Swaps in a nanobody against molybdenum cofactor biosynthesis protein B

The nanobody covered a largely helical surface of molybdenum cofactor biosynthesis protein B, bordered by loops and a few strand residues. Exposed hydrophobic side chains lay there among aspartates, glutamates and lysines.

Target sequence: MGHLEHKEDAKANKPLNVYVVTLSDTRRENNDESGKYIRERLISFSHNVSGYSIIKDDKDLLEGLVVKICLPDVKLPIDAVIINGGTGVSFKDMTYETLRDIYDKELYGFGELFRSLSYKEIGSSSIMSRASAGIYNGKIIFSVPGSMNAVKLAMENIILGEIGHIYYEISKHLT

Starting nanobody: QVQLQESGGGLVQAGGSLRLSCAASGNKRLLNIMGWYRQAPGKEREFVAAIFIDGETNYADSVKGRFTISRDNAKNTVYLQMNSLKPEDTAVYYCASLIRHYWGQGTQVTVSS

Structure prediction before any mutation:
Amino acid sequence: MGHLEHKEDAKANKPLNVYVVTLSDTRRENNDESGKYIRERLISFSHNVSGYSIIKDDKDLLEGLVVKICLPDVKLPIDAVIINGGTGVSFKDMTYETLRDIYDKELYGFGELFRSLSYKEIGSSSIMSRASAGIYNGKIIFSVPGSMNAVKLAMENIILGEIGHIYYEISKHLT
Amino acid sequence: QVQLQESGGGLVQAGGSLRLSCAASGNKRLLNIMGWYRQAPGKEREFVAAIFIDGETNYADSVKGRFTISRDNAKNTVYLQMNSLKPEDTAVYYCASLIRHYWGQGTQVTVSS
Repeated sequence: MGHLEHKEDAKANKPLNVYVVTLSDTRRENNDESGKYIRERLISFSHNVSGYSIIKDDKDLLEGLVVKICLPDVKLPIDAVIINGGTGVSFKDMTYETLRDIYDKELYGFGELFRSLSYKEIGSSSIMSRASAGIYNGKIIFSVPGSMNAVKLAMENIILGEIGHIYYEISKHLT
Repeated sequence: QVQLQESGGGLVQAGGSLRLSCAASGNKRLLNIMGWYRQAPGKEREFVAAIFIDGETNYADSVKGRFTISRDNAKNTVYLQMNSLKPEDTAVYYCASLIRHYWGQGTQVTVSS
């Protein structure tokens, strides 16, 4: 009895396999400071960066990549995806519309909390930051703005602290 | 929304072949990435194959080399060619839109030993 409870607690704290996606028409690996920050912080929390892609800010490219990396394929074990970029309100900002169609369950609280924290930094302009999170094929997807400040805010105040618990909750009934 | 209708299921002996078809209609964006899942009695639905808008394909390890997914964009139809069938392939096969999990009604495939 007691060792089973410990195993469940250990599952909530186990390393996760995370894929990092940067949406940018201009960034490359050597100058993707936000993508680098995400990857380094994941490693510092003992997670594995299972993959990293920079793709153009394009609805079809993002859609194809997210579906592909979230397929139930054991060759590339993925527990979560962190996406930065394309979350504004311009006609070219299509990340939320793309992911909304993908999510099996949207975690509305992520966007709410992100904008609440962002309010402390940029005031009411935070309403234009369309950060979101959700579950797709048993995997966690986080979508944040591409600026370094937004990435730091999301990673340090929400994602790193909650990703293990979210994973535990979505996976505890799959065994 | 989309409408998906599977056909081509049936009873076949081990070692045989079947070709499943899925007629698709509706929102074209939701048809960009299509696939097949299957569900045996008492088991969870499992991934079989996917085909992406660029023609790239992915397969579950249990069917790789035996099954082939393809599509005819002019007819809005997705196919699953199933060769070298085994009794463990017995299941209801569902056509799916993978962008949002829209499912067909399913077609039964039974492989007898």

All structures and effects on binding were computed by a structure prediction model, not measured. Residues were numbered sequentially along each chain, without an antibody numbering scheme. Each mutant was made from, and compared with, the parent sequence, meaning the best design up to that point.

1. F52L replaced a CDR2 phenylalanine that rested against the target's Gly64, Val67 and Lys68. Once the swap was made, the predicted interaction was undermined. Leu52 only grazed Gly64, and the binder's Asn32 lost its hydrogen bond to target Glu63. Leucine probably could not cover the helix as the broad ring had.

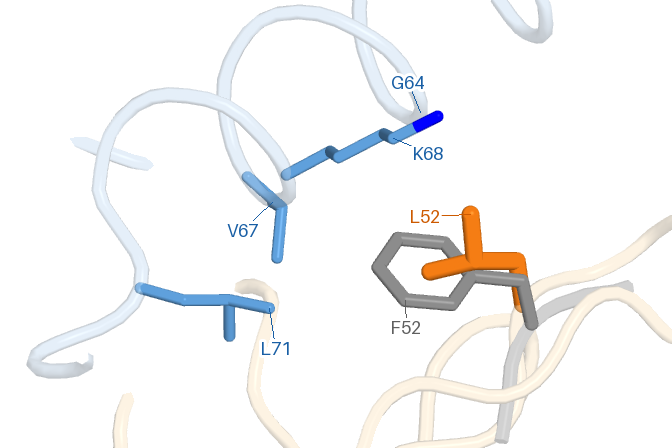
F52L near target Gly64, Val67, Lys68 and Leu71, with the old side chain gray, the new one orange and target residues blue. These views use one predicted model apiece and draw its polar contacts as dashes; some don't hold up in repeat predictions, and the text doesn't count them.

2. I33L altered a CDR1 residue lying against the target's Glu63 and Val67. Under this swap, modelled binding was worse. Leu33 kept both partners, but the hydrogen bond from binder Asn32 to Glu63 disappeared, suggesting that the different branching had nudged its neighbour.

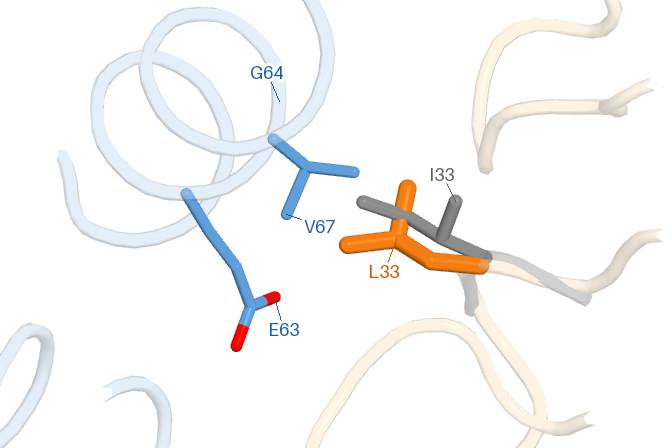
I33L near target Glu63, Gly64 and Val67.

3. I33P put proline at the same contact with target Glu63 and Val67. Predicted binding went far down relative to the parent sequence. The model found no reliable placement for the nanobody, so there were no contacts to read. Proline restricts the backbone and lacks an amide hydrogen, which may have distorted CDR1.

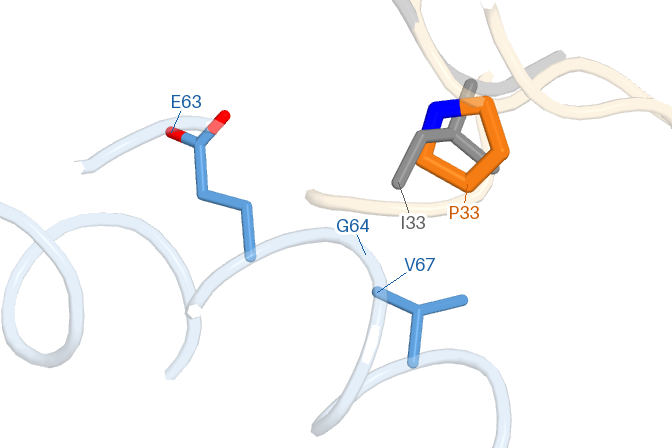
I33P near target Glu63, Gly64 and Val67.

4. L98G removed the side chain of a CDR3 leucine that touched target Val67 and made a backbone hydrogen bond with target Tyr136. As I read the prediction, this was a large loss for binding. The mutant's position on the target became uncertain. Glycine likely both sacrificed hydrophobic contact and loosened the loop.

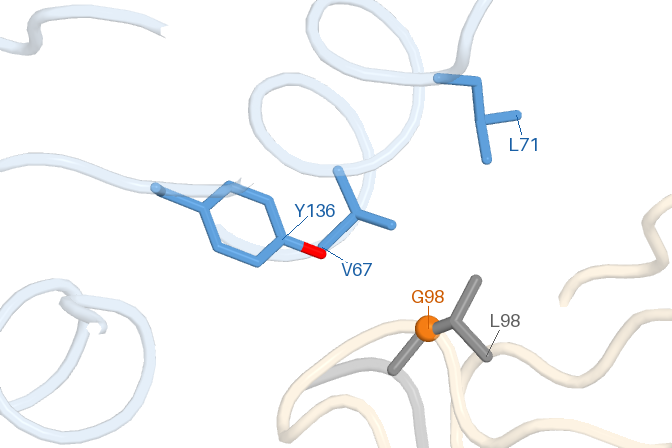
L98G near target Val67, Leu71 and Tyr136.

5. R29F, I33V and R100T came together. In CDR1, Arg29 had lain beside target Lys59 and paired with Glu63, while Ile33 touched Glu63 and Val67. In CDR3, Arg100 had held target Asp101 by a salt bridge and a hydrogen bond to its backbone. Against the target, this mutant was predicted to perform far worse than the parent sequence. No dependable complex emerged. Losing the arginines' charge pairing was a plausible cause, although no swap was isolated.

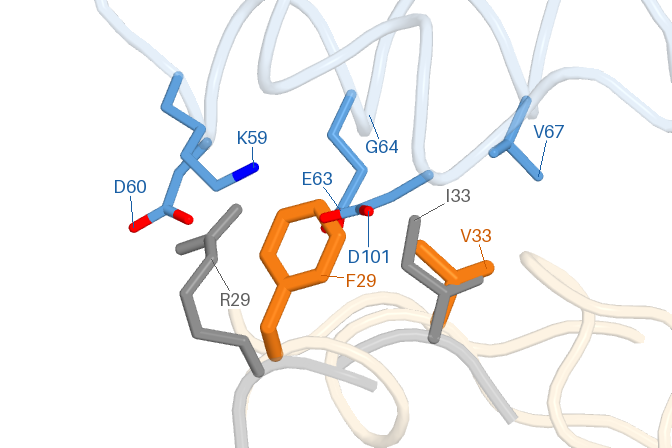
R29F and I33V near target Lys59, Glu63, Val67 and Asp101.

6. R29D, F52R and R100V replaced the arginines paired with target Glu63 and Asp101, and the ring over Gly64, Val67 and Lys68. The calculation placed this mutant far below the parent sequence and left its orientation unresolved. An aspartate near target acids, the missing ring and the lost salt bridges could each have contributed.

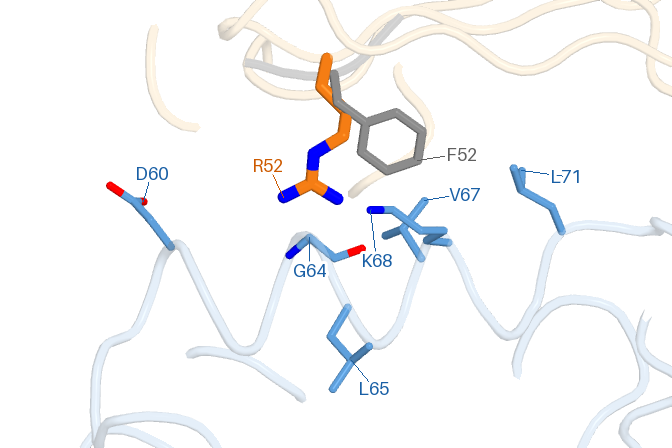
F52R, laid onto the parent sequence's pose, near target Gly64, Val67, Lys68 and Leu71.

7. N58K lengthened a CDR2 residue that touched target Leu71. Once it was made, the predicted interaction was strengthened. Lys58 kept that contact, hydrogen-bonded to the backbone of target Lys68 and formed a salt bridge with Asp73, while binder Leu98 also reached Leu71. Lysine seemed suited to this spot, its hydrocarbon stem lying on the leucine and its charged tip meeting polar partners. This mutant became the parent sequence.

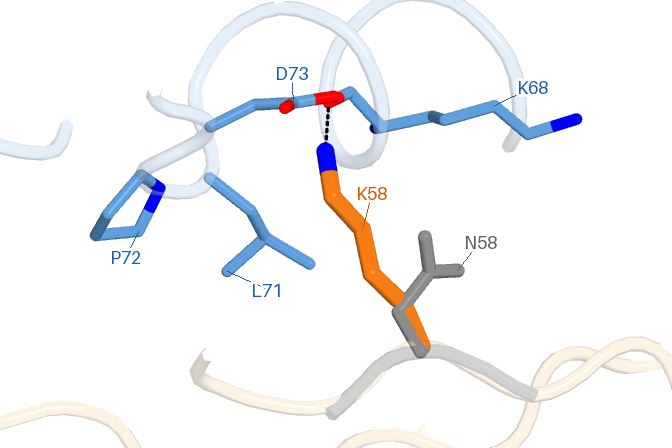
N58K near target Lys68, Leu71, Pro72 and Asp73.

8. F52E, I99Y and H101R changed CDR2 and CDR3. Phe52 had covered target Gly64, Val67, Lys68 and Leu71, and Ile99 had touched Glu63 and Asp101. The binder's His101 had leaned on target Tyr136 and hydrogen-bonded to Asp104 and Asn137. Under these swaps, computed binding was far worse, with no trustworthy arrangement of the chains. Charge on a hydrophobic patch or crowding by larger CDR3 residues might have been responsible.

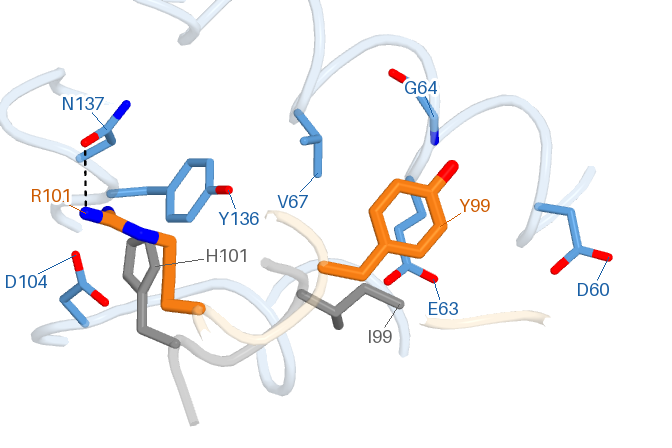
I99Y and H101R near target Glu63, Val67, Asp104, Tyr136 and Asn137.

9. A50L, I53N and K58R all fell in CDR2. Ala50 and Ile53 had only brushed target Leu71 and Asp60, respectively, whereas Lys58 engaged Lys68, Leu71 and Asp73. With these on the binder, predicted binding dropped far below that of the parent sequence. The complex was too uncertain for contacts to explain why, though extra bulk at position 50 was one possibility.

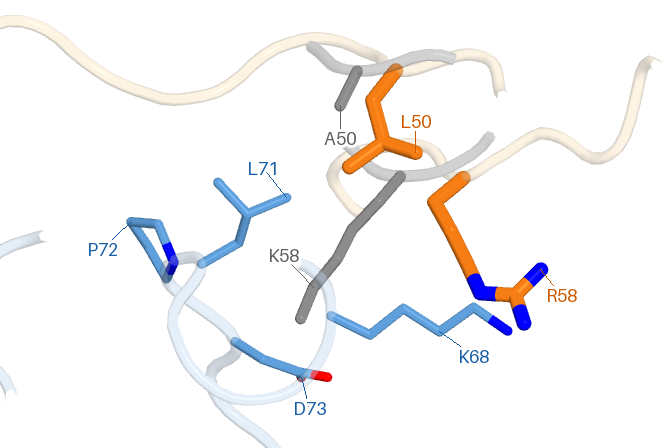
K58R and A50L near target Lys68, Leu71, Pro72 and Asp73.

10. I53L, K58R and L98W changed the residue skimming target Asp60, the lysine bridging to Asp73, and the leucine on Val67 and Leu71. To my eye, the prediction was a large loss for binding. Leu53 made no lasting contact, and Arg58 kept the polar links but left Leu71. Trp98 retained Leu71 and the backbone bond to target Tyr136 but lost Val67. The binder's Ile33 and Phe52 also slipped off Glu63 and Gly64, respectively. Bulkier side chains may have disturbed the fit along the helix.

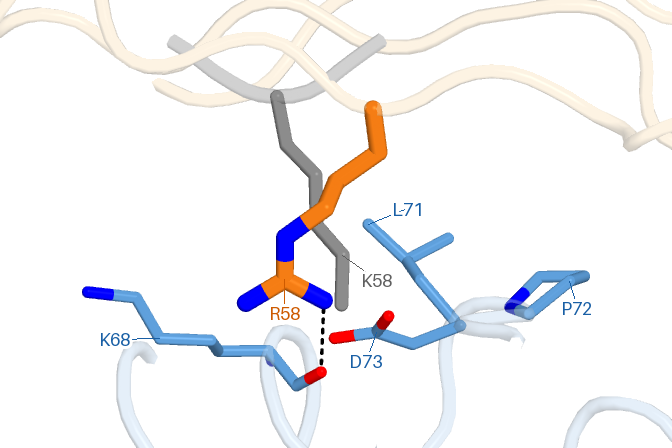
K58R near target Lys68, Leu71, Pro72 and Asp73.

11. L30F, I33E and I99V were combined. Leu30 in CDR1 had no consistent partner, Ile33 touched target Glu63 and Val67, and Ile99 touched Glu63 and Asp101. Against the target, this mutant was predicted to perform better than the parent sequence, and all three swaps were carried forward. Phe30 reached Asp101, Val99 added target Ile102, and Glu33 kept the old contacts despite sharing Glu63's charge. Binder Arg29 lost its packing on Lys59 and its bridge to Glu63, and His101 its bond to Asn137. The new packing perhaps outweighed these costs, but the credit could not be divided.

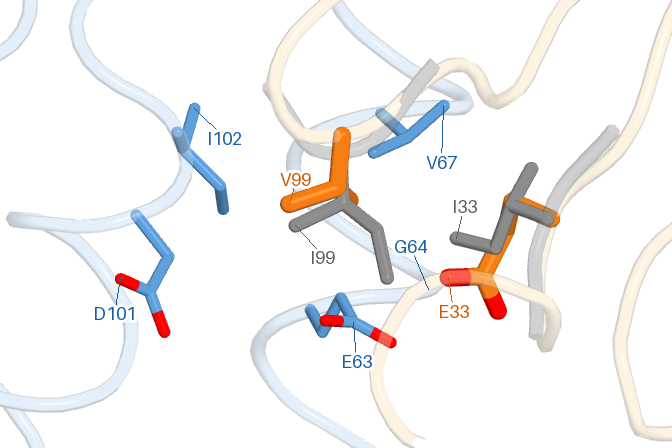
I99V and I33E near target Glu63, Val67, Asp101 and Ile102.

12. F52R, on its own, replaced the ring lying across target Val67, Lys68 and Leu71. The calculation placed it far below the parent sequence. Arg52 touched only Gly64, binder Asn32 lost its bond to Glu63, and Val99 left Ile102, although His101 regained Asn137. A flexible cation was probably a poor substitute on a hydrophobic patch beside a lysine.

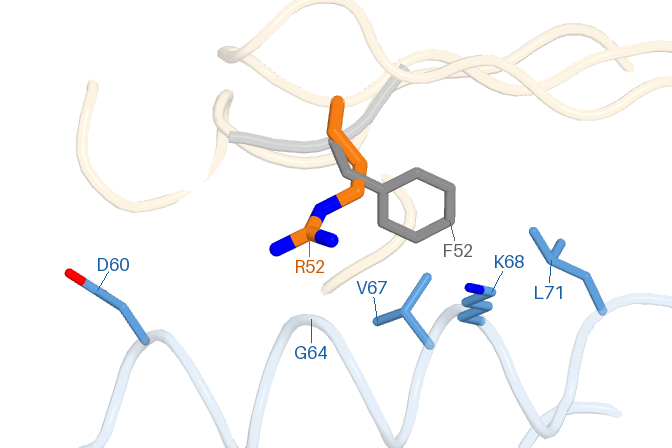
F52R near target Gly64, Val67, Lys68 and Leu71.

13. R29Q, L98G and R100S removed the arginines that by then both paired with target Asp101, along with the leucine on Val67 and Leu71. Once they were made, the predicted interaction was severely undermined, and the model could not place the binder convincingly. L98G alone had been very damaging earlier, so it might have sufficed here, whatever the lost charges added.

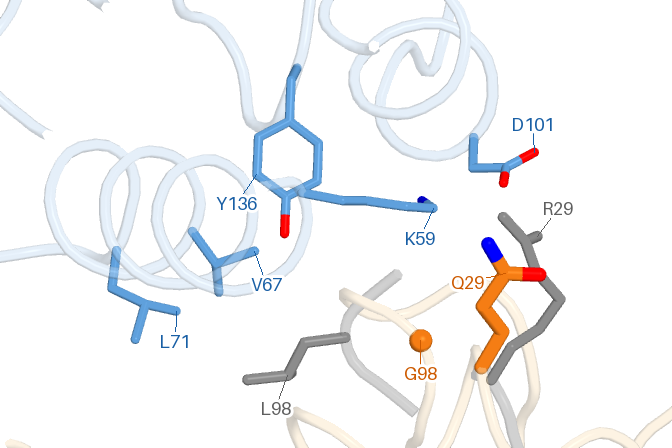
R29Q and L98G, laid onto the parent sequence's pose, near target Lys59, Val67, Leu71, Asp101 and Tyr136.

14. F30L, K58N and R100K restored two starting residues and exchanged one cation for another. Phe30 had touched target Asp101, Arg100 had formed a salt bridge with it, and Lys58 had engaged Lys68, Leu71 and Asp73. Under these swaps, expected binding was worse. Leu30 fell out of regular contact, Asn58 kept only Leu71, and Lys100 touched Asp101 without a salt bridge. Binder Leu98 also left Leu71. The lost packing and charge pairs likely shared the blame.

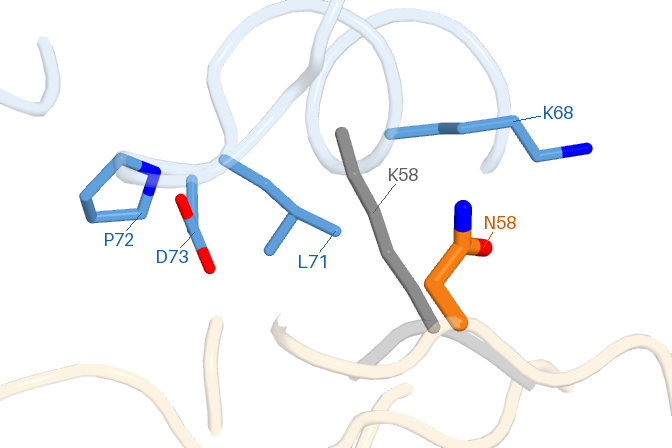
K58N near target Lys68, Leu71, Pro72 and Asp73.

15. L98I moved the branch point of the CDR3 side chain spanning target Val67 and Leu71. With this on the binder, predicted binding was down from the parent sequence. Ile98 kept Val67 and the backbone bond to target Tyr136 but missed Leu71, suggesting that shape mattered here as well as hydrophobicity.

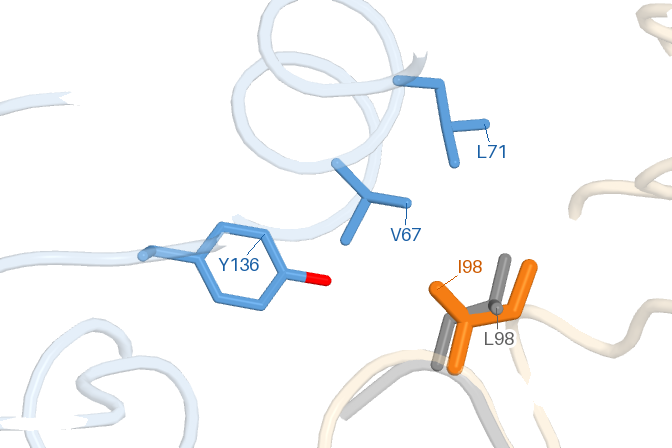
L98I near target Val67, Leu71 and Tyr136.

16. I53K, E56N and K58H reworked CDR2. Ile53 had grazed target Asp60, Glu56 had paired with Lys68, and Lys58 had engaged Leu71, Asp73 and the Lys68 backbone. The way I saw it, this was a predicted gain for binding, and the swaps were kept. Lys53 formed a salt bridge with Asp60, Asn56 had no stable partner, and His58 touched only Leu71. Elsewhere on the binder, Phe47 reached Asp73, Arg100 and His101 regained hydrogen bonds to the Asp101 backbone and Asn137, and Lys64 no longer sat near target Lys75. The new charge pair and these adjustments apparently outweighed the lost bridges and Leu98's departure from Leu71, though none of the swaps was tested alone.

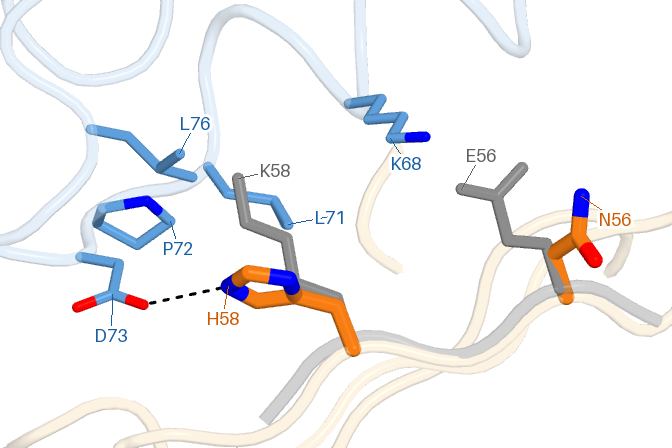
K58H and E56N near target Lys68, Leu71, Pro72 and Asp73.

Mutant 16 was the best overall, with a confidently modelled interface and predicted binding far better than at the start. It carried L30F, I33E, I53K, E56N, N58H and I99V.

Final nanobody: QVQLQESGGGLVQAGGSLRLSCAASGNKRFLNEMGWYRQAPGKEREFVAAIFKDGNTHYADSVKGRFTISRDNAKNTVYLQMNSLKPEDTAVYYCASLVRHYWGQGTQVTVSS

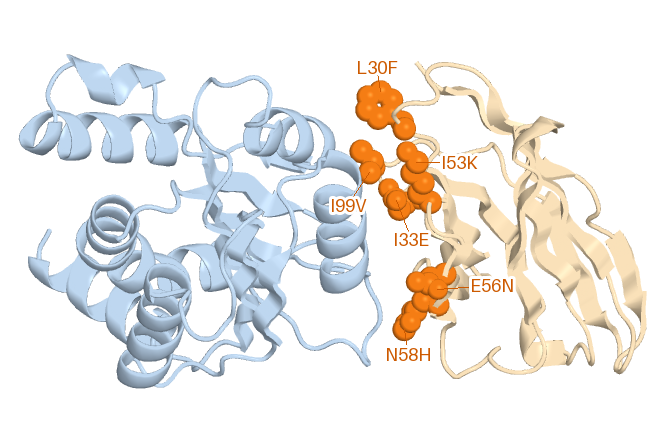
The final complex, with the target pale blue, the binder pale orange and side chains that differ from the start as orange spheres.

The predictions favored a binder that covered the target's Val67 and Leu71 with well-fitted hydrophobic side chains. Single swaps made the clearest case for an aromatic ring at binder position 52 and leucine at 98. Phe47, Ala50 and His58 completed the cover of Leu71. Lysine beat asparagine at 58, but its salt bridge was dispensable in the final combination.

Around that patch, the favored design met target acids with cations: Lys53 at Asp60, Arg29 at Glu63 and Asp101, and Arg100 at Asp101. The binder's Asn32 and His101 supplied hydrogen bonds, while Phe30 and Val99 packed around target Asp101. These preferences were less certain, since they rested on contacts and combined swaps.

The predictions disfavored leucine or arginine at 52, glycine or isoleucine at 98, and leucine or proline at 33, although glutamate was accommodated there alongside other swaps. Every combination that replaced Arg29 or Arg100, or put arginine at 58, was also predicted to bind less well.